Target, HTH marR-type domain-containing protein: MDKALRFSAQLQQFIGLLLRMVMQNHYRFVKQNGLTMPQMMILYHVQRAGGCTVSEVGEEFGISSAAASQLIDRLVQQGYLTRKEHPHDRRIKENSLTEAGIQIVEASMNAHQSCVADLVSRIDLQTQQQMLPFLEQMVEILQRWFATKTYCDE

Starting minibinder: DDEDSFDELFESQKEAVVAAAKKFLPLLASGDLEQVSKAYSKFLKQYREAANKDPDKAEELFDLFFEVLDEN

The two are predicted to dock like this:
């Protein structure tokens, strides 16, 4: 087999397996904490945006404002979100993370880091050292990829 | 609009989501990321249609996708 074709095939499989690992680990965390995947996704969105309106969540998730309102209402009832008046228009309600909301998002990131640490623990130190330059090169390549306006996830 | 009609639609949506999830795993394993994206988009369409009618049942559909992935 052509070495370039083997490299491409291996890279595709590697990406697929990483994606599976990340998705499964994330779902297990969410389930273990009594949340649903859409609920957790809303919490991440609110963290990134620093707050959100119901309309913004509806647009982000591709659902009606009514559907978004019900999902947000449940997160408020569970103590992960709180409603506050919009800083520039008191008629608009903005949803922001509570202390519990901040803590569950942080715990999710810690669970991801622990999953990575477990994977690394299965690799002996000599092999890690041999693989490190490859990982550094791939990170640099991907960073340049995302810095351009023509990246493929657009 | 009536609950019996929605329940029949919901059961059909569950079957579609399970089928999409079962296709998703072999596509991931093979690295066919274009087909992975298509399978995921089909699942999202089912979720969005359900969410606009009953967000609680739609959350069940969303998690069903991941539950099938986790079990296989």
């Amino acid at each position: 087999m052509d070495k370039a074709l083997r490299f491409s095939a291996q890279l595709q499989q590697f990406i697929g397996l990483l994606l599976r690992m990340v998705m499964q680990n994330h779902y297990r965390f969410v389930k273990q904490n009594g949340l649903t995947m859409p609920q957790m996704m809303i919490l991440y969105h609110v963290q990134r945006a620093g707050g959100c309106t119901v309309s913004e969540v509806g647009e982000e998730f591709g659902i009606s404002s009514a559907a978004a309102s019900q999902l947000i209402d449940r997160l408020v009832q569970q103590g992960y979100l709180t409603r506050k008046e919009h800083p520039h228009d008191r008629r608009i309600k903005e949803n922001s993370l509570t202390e519990a909301g901040i803590q569950i998002v942080e715990a999710s990131m810690n669970a991801h880091q622990s999953c990575v640490a477990d994977l690394v623990s299965r690799i002996d130190l000599q092999t890690q050292q041999q693989m490190l330059p490859f990982l550094e090169q791939m990170v640099e390549i991907l960073q340049r990829w995302f810095a351009t306006k023509t990246y493929c996830d657009e | 609009d009536d609950e019996d009609s929605f329940d029949e639609l919901f059961e059909s949506q569950k079957e579609a989501v399970v089928a999409a999830a079962k296709k998703f795993l072999p596509l991931l394993a093979s690295g066919d990321l274009e087909q992975v994206s298509k399978a995921y988009s089909k699942f999202l369409k089912q979720y969005r249609e359900a969410a606009n009618k009953d967000p609680d049942k739609a959350e069940e559909l969303f998690d069903l996708f991941f539950e099938v992935l986790d079990e296989n």

All structures and effects on binding are a model's predictions, not measurements.

## Design 1

Phe24Met+Leu25Asp+Phe62Leu is predicted to bind far worse than the starting binder, the initial reference. In that reference, Phe24 rests on target Met23, Leu25 on target Arg20, and Phe62 on target Met37, Pro38 and Met41. The mutant cannot be placed reliably, perhaps because packing changes on two helices at once.

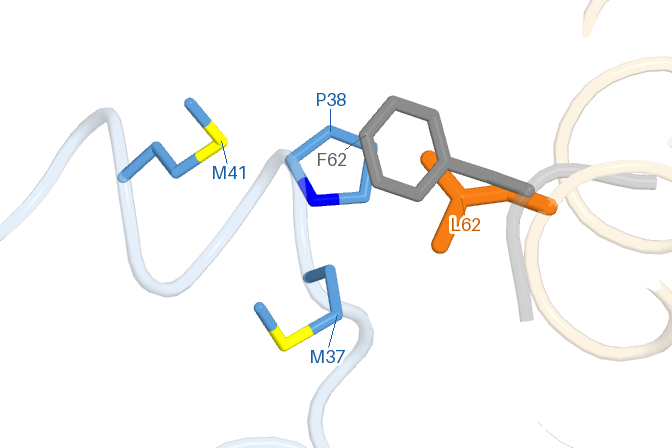
Phe62Leu, with the old side chain gray, the new one orange, and target Met37, Pro38 and Met41 blue. Each close-up shows one of several predicted models, with close polar atoms joined by dashes; the text follows the consensus of the predictions, so the two can differ.

## Design 2

With Tyr47Leu+Arg48Leu+Glu67Pro, predicted affinity falls sharply. The original side chains contact target Pro38, the Phe61–Ile63 stretch and Tyr27, respectively. No dependable complex emerges. Leucine cannot reproduce the arginine's hydrogen bond to the target backbone, and proline may distort binder helix 3, but these effects are not separated.

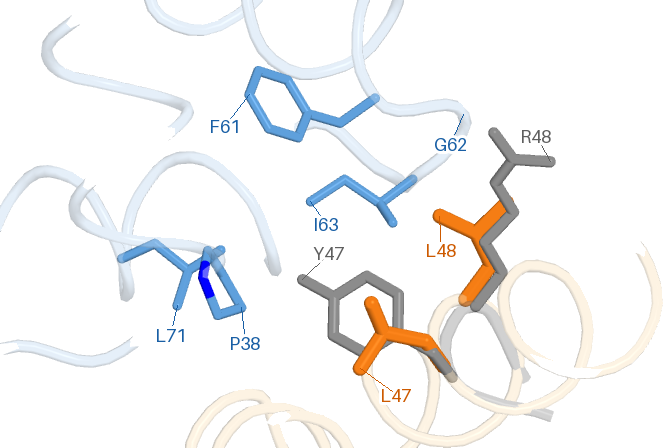
Tyr47Leu+Arg48Leu overlaid on the reference pose, with target Pro38, Phe61, Gly62 and Ile63.

## Design 3

Glu59Asp+Phe62Glu is predicted to diminish binding greatly. Binder Glu59 originally hydrogen-bonds to target Thr36 and forms a salt bridge with target Arg74. The new arrangement is uncertain, but a carboxylate at position 62 probably suits the nonpolar target Met37, Pro38 and Met41 poorly.

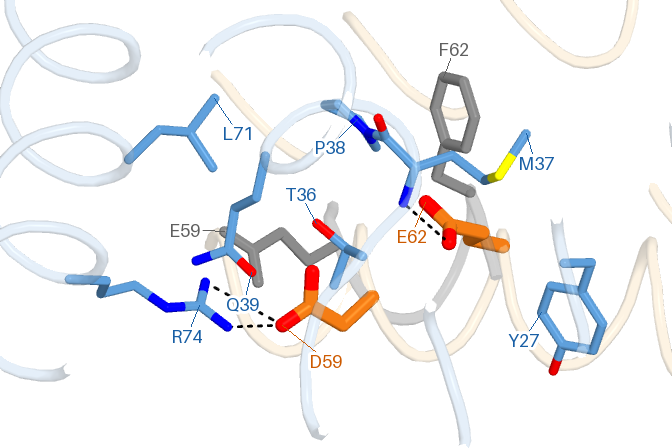
Glu59Asp+Phe62Glu with target Thr36, Met37, Pro38 and Arg74.

## Design 4

Arg48Ser+Phe66His is much less likely to bind, by the model, and has no well-defined position on the target. Serine may be too short to reach target Phe61, while histidine is more polar than the phenylalanine that lies against target Met23, Tyr27 and Met37.

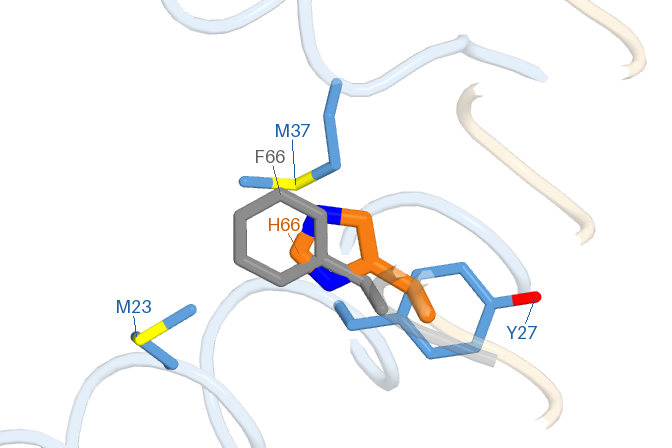
Phe66His with target Met23, Tyr27 and Met37.

## Design 5

Predicted affinity is far lower for Asn52Gln+Asp63Ile. In the reference, Asn52 and Asp63 hydrogen-bond to the backbone of target Ser64 and Met37, respectively. Glutamine's extra length and isoleucine's lack of polar atoms could each explain why no convincing complex forms.

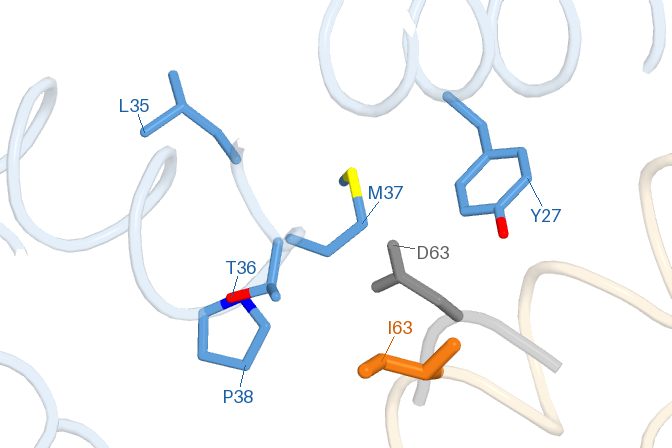
Asp63Ile with target Tyr27, Thr36 and Met37.

## Design 6

Asp70Ser is predicted to bind worse than the reference. Serine keeps the contact with target Tyr27 and adds packing and a backbone hydrogen bond with target Gln24, but loses the salt bridge to target Arg28. Binder Leu28, Leu33 and Asn52 also lose contacts, suggesting that the charge pair helps seat the whole binder.

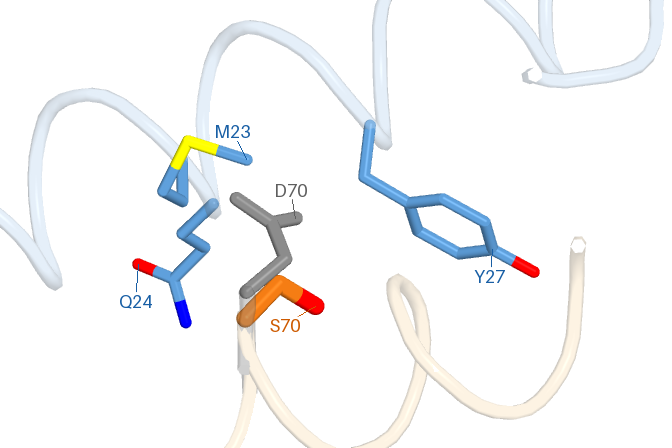
Asp70Ser, with the reference overlaid on the new pose, near target Met23, Gln24 and Tyr27.

## Design 7

Arg48Thr alone makes predicted affinity fall steeply. Arginine reaches from binder helix 2 along target Gly62 and Ile63 and hydrogen-bonds to the backbone of target Phe61. Short, branched threonine presumably cannot span that gap, and the binder's placement becomes unreliable.

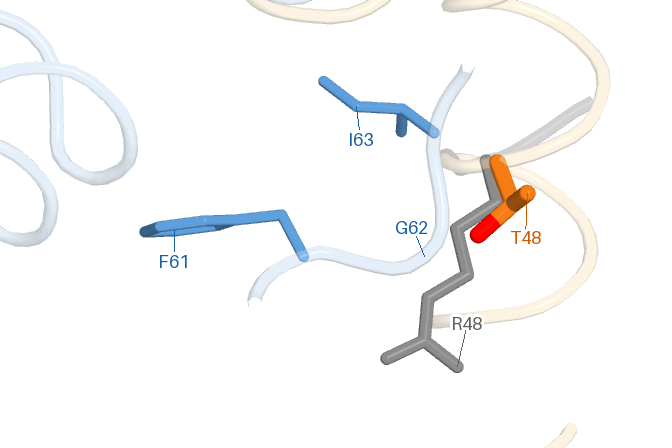
Arg48Thr with target Phe61, Gly62 and Ile63.

## Design 8

Tyr47Trp is predicted to boost binding, and this design becomes the reference. Tryptophan retains tyrosine's contact with target Pro38 and also reaches target Ile63. The larger ring plausibly covers more of this nonpolar surface.

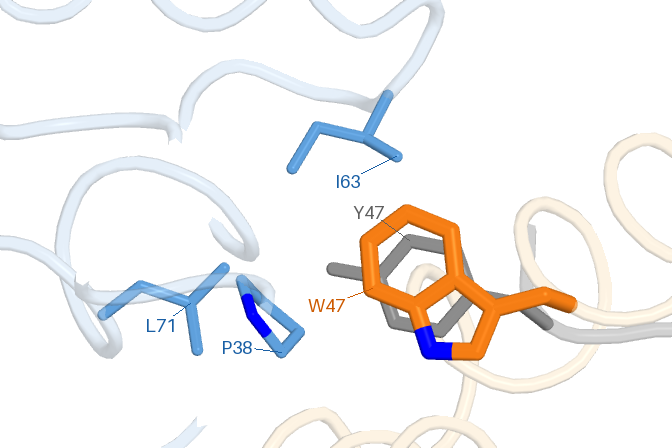
Tyr47Trp with target Pro38, Ile63 and Leu71.

## Design 9

Pro55Leu lowers predicted affinity relative to the new reference. Proline sits against target Ala67, Gln70 and Leu71, whereas leucine leaves target Ala67 and meets target Arg74. Binder Glu59 loses its packing with target Pro38 and Leu71, so the added bulk may nudge helix 3 away.

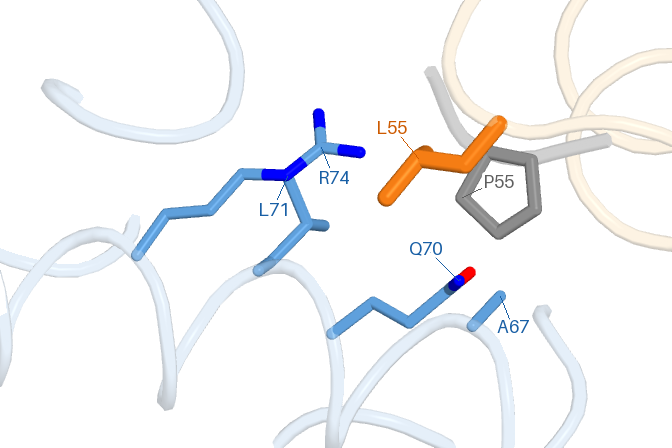
Pro55Leu with target Ala67, Gln70, Leu71 and Arg74.

## Design 10

By the model, Gly31His+Asp63Tyr+Glu67Phe is far less likely to bind. Binder Gly31 only grazes target Gln12 and Gln13, and both acidic residues contact target Tyr27. The mutant yields no trustworthy complex; crowding by the new rings or loss of the Asp63 hydrogen bond to target Met37 may contribute.

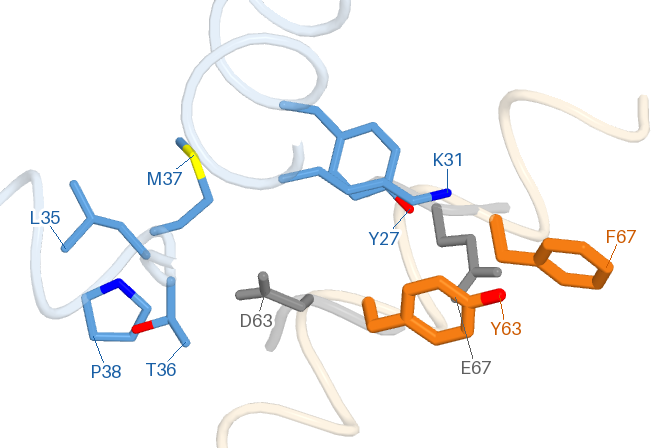
Asp63Tyr+Glu67Phe with target Tyr27, Lys31, Thr36 and Met37.

## Design 11

Gly31Gln is predicted to bind far worse. Unlike glycine, glutamine packs against target Ala9 and Gln12, with a backbone hydrogen bond to the latter, while binder Leu28 loses target Arg20. These contacts do not explain so large a drop. The binder loop may need a backbone shape that favors glycine.

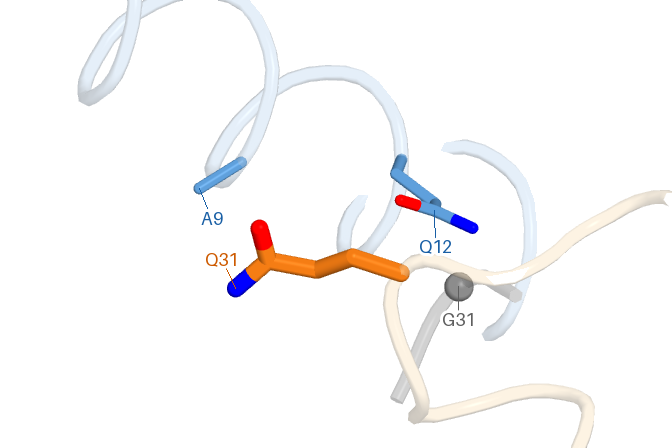
Gly31Gln, with the reference overlaid on the new pose, near target Ala9 and Gln12.

## Design 12

Predicted affinity falls with Leu25Asp+Pro55Met. Asp25 replaces packing against target Arg20 with a salt bridge, and Met55 adds target Arg74 to proline's partners. However, binder Glu59 again loses target Pro38 and Leu71, and binder Phe62 loses target Met41. The resemblance to Pro55Leu points to bulk at position 55, though Leu25Asp may contribute.

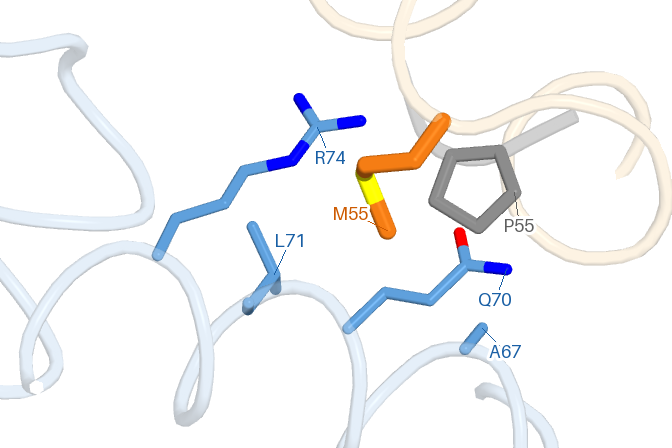
Pro55Met with target Ala67, Gln70, Leu71 and Arg74.

## Design 13

Glu59Thr+Phe62Met is predicted to bind better, and both mutations join Tyr47Trp in the reference. Thr59 stays against target Thr36 and Pro38 but gives up glutamate's hydrogen bond, salt bridge and contact with target Leu71. Met62 keeps target Met37 and Pro38, while binder Phe66 takes over the contact with target Met41. Smaller side chains may let helix 3 settle more comfortably, although neither mutation is tested alone.

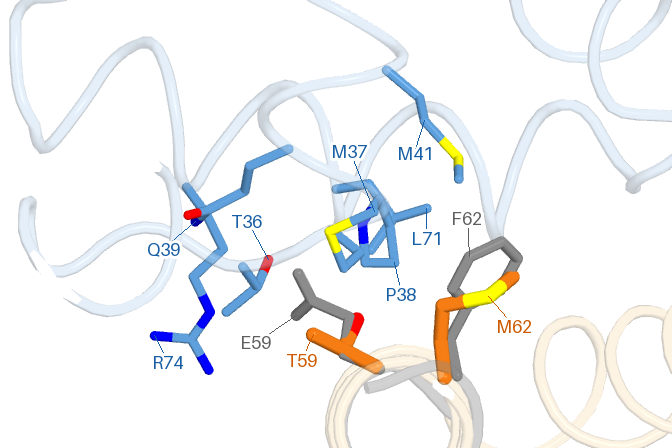
Glu59Thr+Phe62Met with target Thr36, Met37, Pro38, Met41 and Arg74.

## Design 14

With Leu27Phe+Ala29Asn+Phe66Tyr, predicted affinity rises, and all three enter the reference. Asn29 retains a backbone hydrogen bond with target Gln13 and adds packing and a hydrogen bond with target Arg20. Tyr66 keeps phenylalanine's partners, and binder position 27 makes no consistent contact before or after. The new polar interaction is a plausible cause, but it is not isolated.

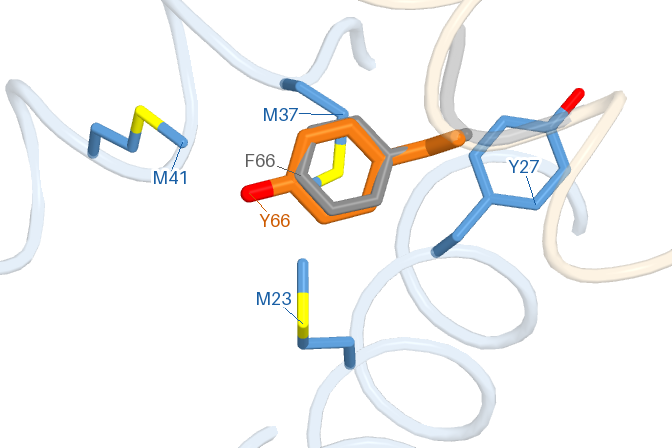
Phe66Tyr with target Met23, Tyr27, Met37 and Met41.

## Design 15

Gly31Asp+Leu69Met has much lower predicted affinity. Both original residues only brush the target, Leu69 at target Met23, yet the mutant cannot be docked with confidence. Together with Gly31Gln, this suggests that replacing the loop glycine is costly.

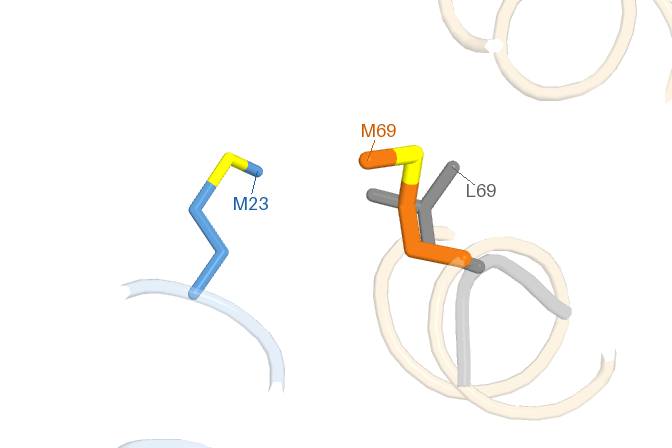
Leu69Met with target Met23.

## Design 16

Leu25Tyr+Phe65His+Glu67Pro is predicted to diminish binding severely. In the reference, Leu25 contacts target Arg20, Phe65 skims target Met23, and Glu67 meets target Tyr27. As in design 2, the resulting complex is uncertain, and proline within helix 3 is one possible cause.

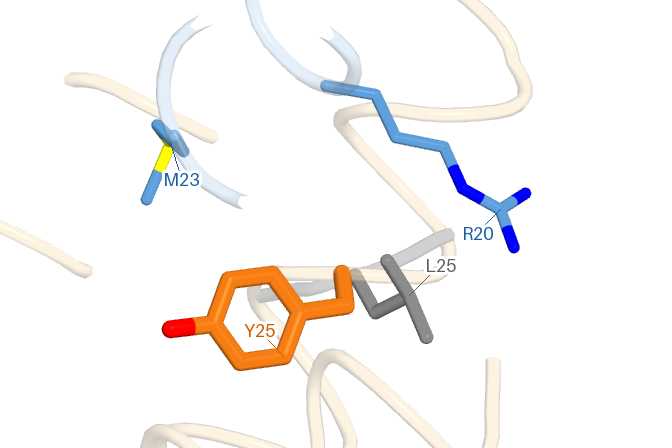
Leu25Tyr with target Arg20 and Met23.

## Design 17

Ser30Thr+Leu69Ile leaves predicted affinity essentially unchanged, so the reference stands. Binder position 30 remains marginal at target Gln13, and position 69 extends its slight contact from target Met23 to target Arg20 and Gln24. Conservative changes at the rim appear to matter little.

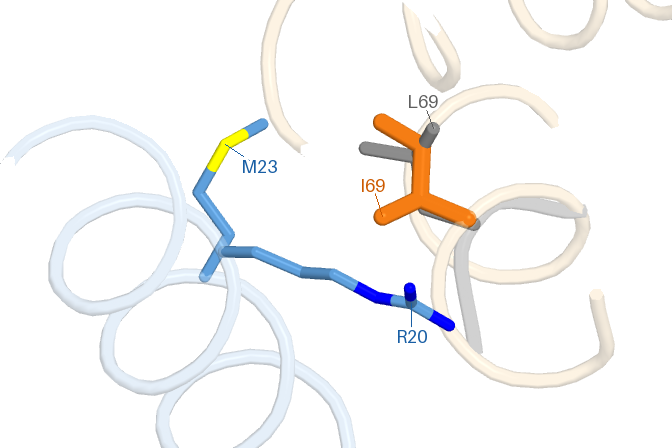
Leu69Ile with target Arg20 and Met23.

## Design 18

Leu69Ile alone is predicted to bind about as well as the reference and is not retained. Isoleucine only grazes target Arg20 and Met23. As in design 17, binder Asn29 loses its packing against target Arg20 without evident cost.

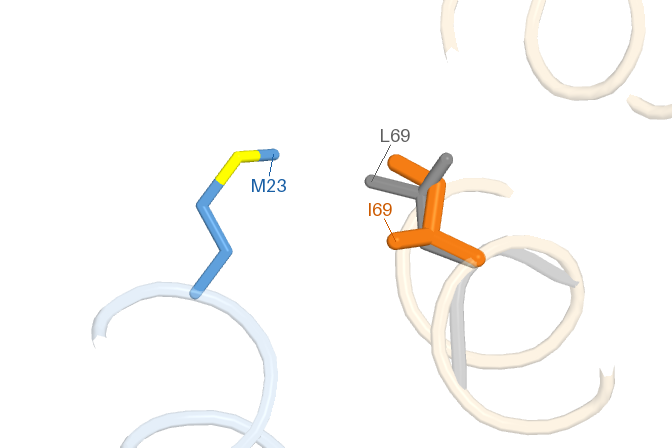
Leu69Ile with target Met23.

## What the predictions favor

Design 14 is the best overall, with a confidently modelled interface and far higher predicted affinity than the start. It carries Leu27Phe+Ala29Asn+Tyr47Trp+Glu59Thr+Phe62Met+Phe66Tyr.

Final sequence: DDEDSFDELFESQKEAVVAAAKKFLPFLNSGDLEQVSKAYSKFLKQWREAANKDPDKATELMDLFYEVLDEN

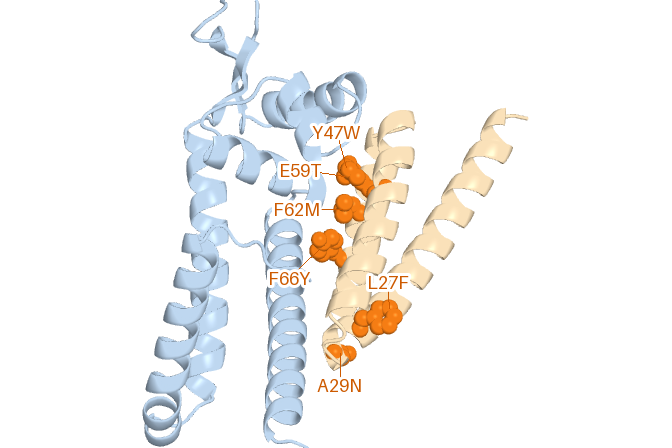
The final complex, with the target pale blue, the binder pale orange and mutated side chains as orange spheres.

The predictions favor a largely nonpolar center against target Met23, Tyr27, Met37, Pro38 and Met41. The binder supplies tryptophan at 47, an uncharged pair such as Thr59 with Met62, and phenylalanine or tyrosine at 66. Binder Phe24, Leu25, Leu28 and Leu33 extend this packing along the target helix from Gln12 to Met23.

Around that center, the favored binder keeps specific polar contacts. Long Arg48 reaches the backbone of target Phe61, and acidic Asp70 pairs with target Arg28, both supported by single mutations. Hydrogen bonds from binder Asn29, Asn52 and Asp63 also appear useful, although that evidence comes from combined mutations.

The predictions disfavor shortening binder Arg48, removing the charge at 70, enlarging Pro55 and replacing Gly31, even when the replacement adds contacts. Less certainly, they also argue against charge at 62, histidine at 66 and proline at 67.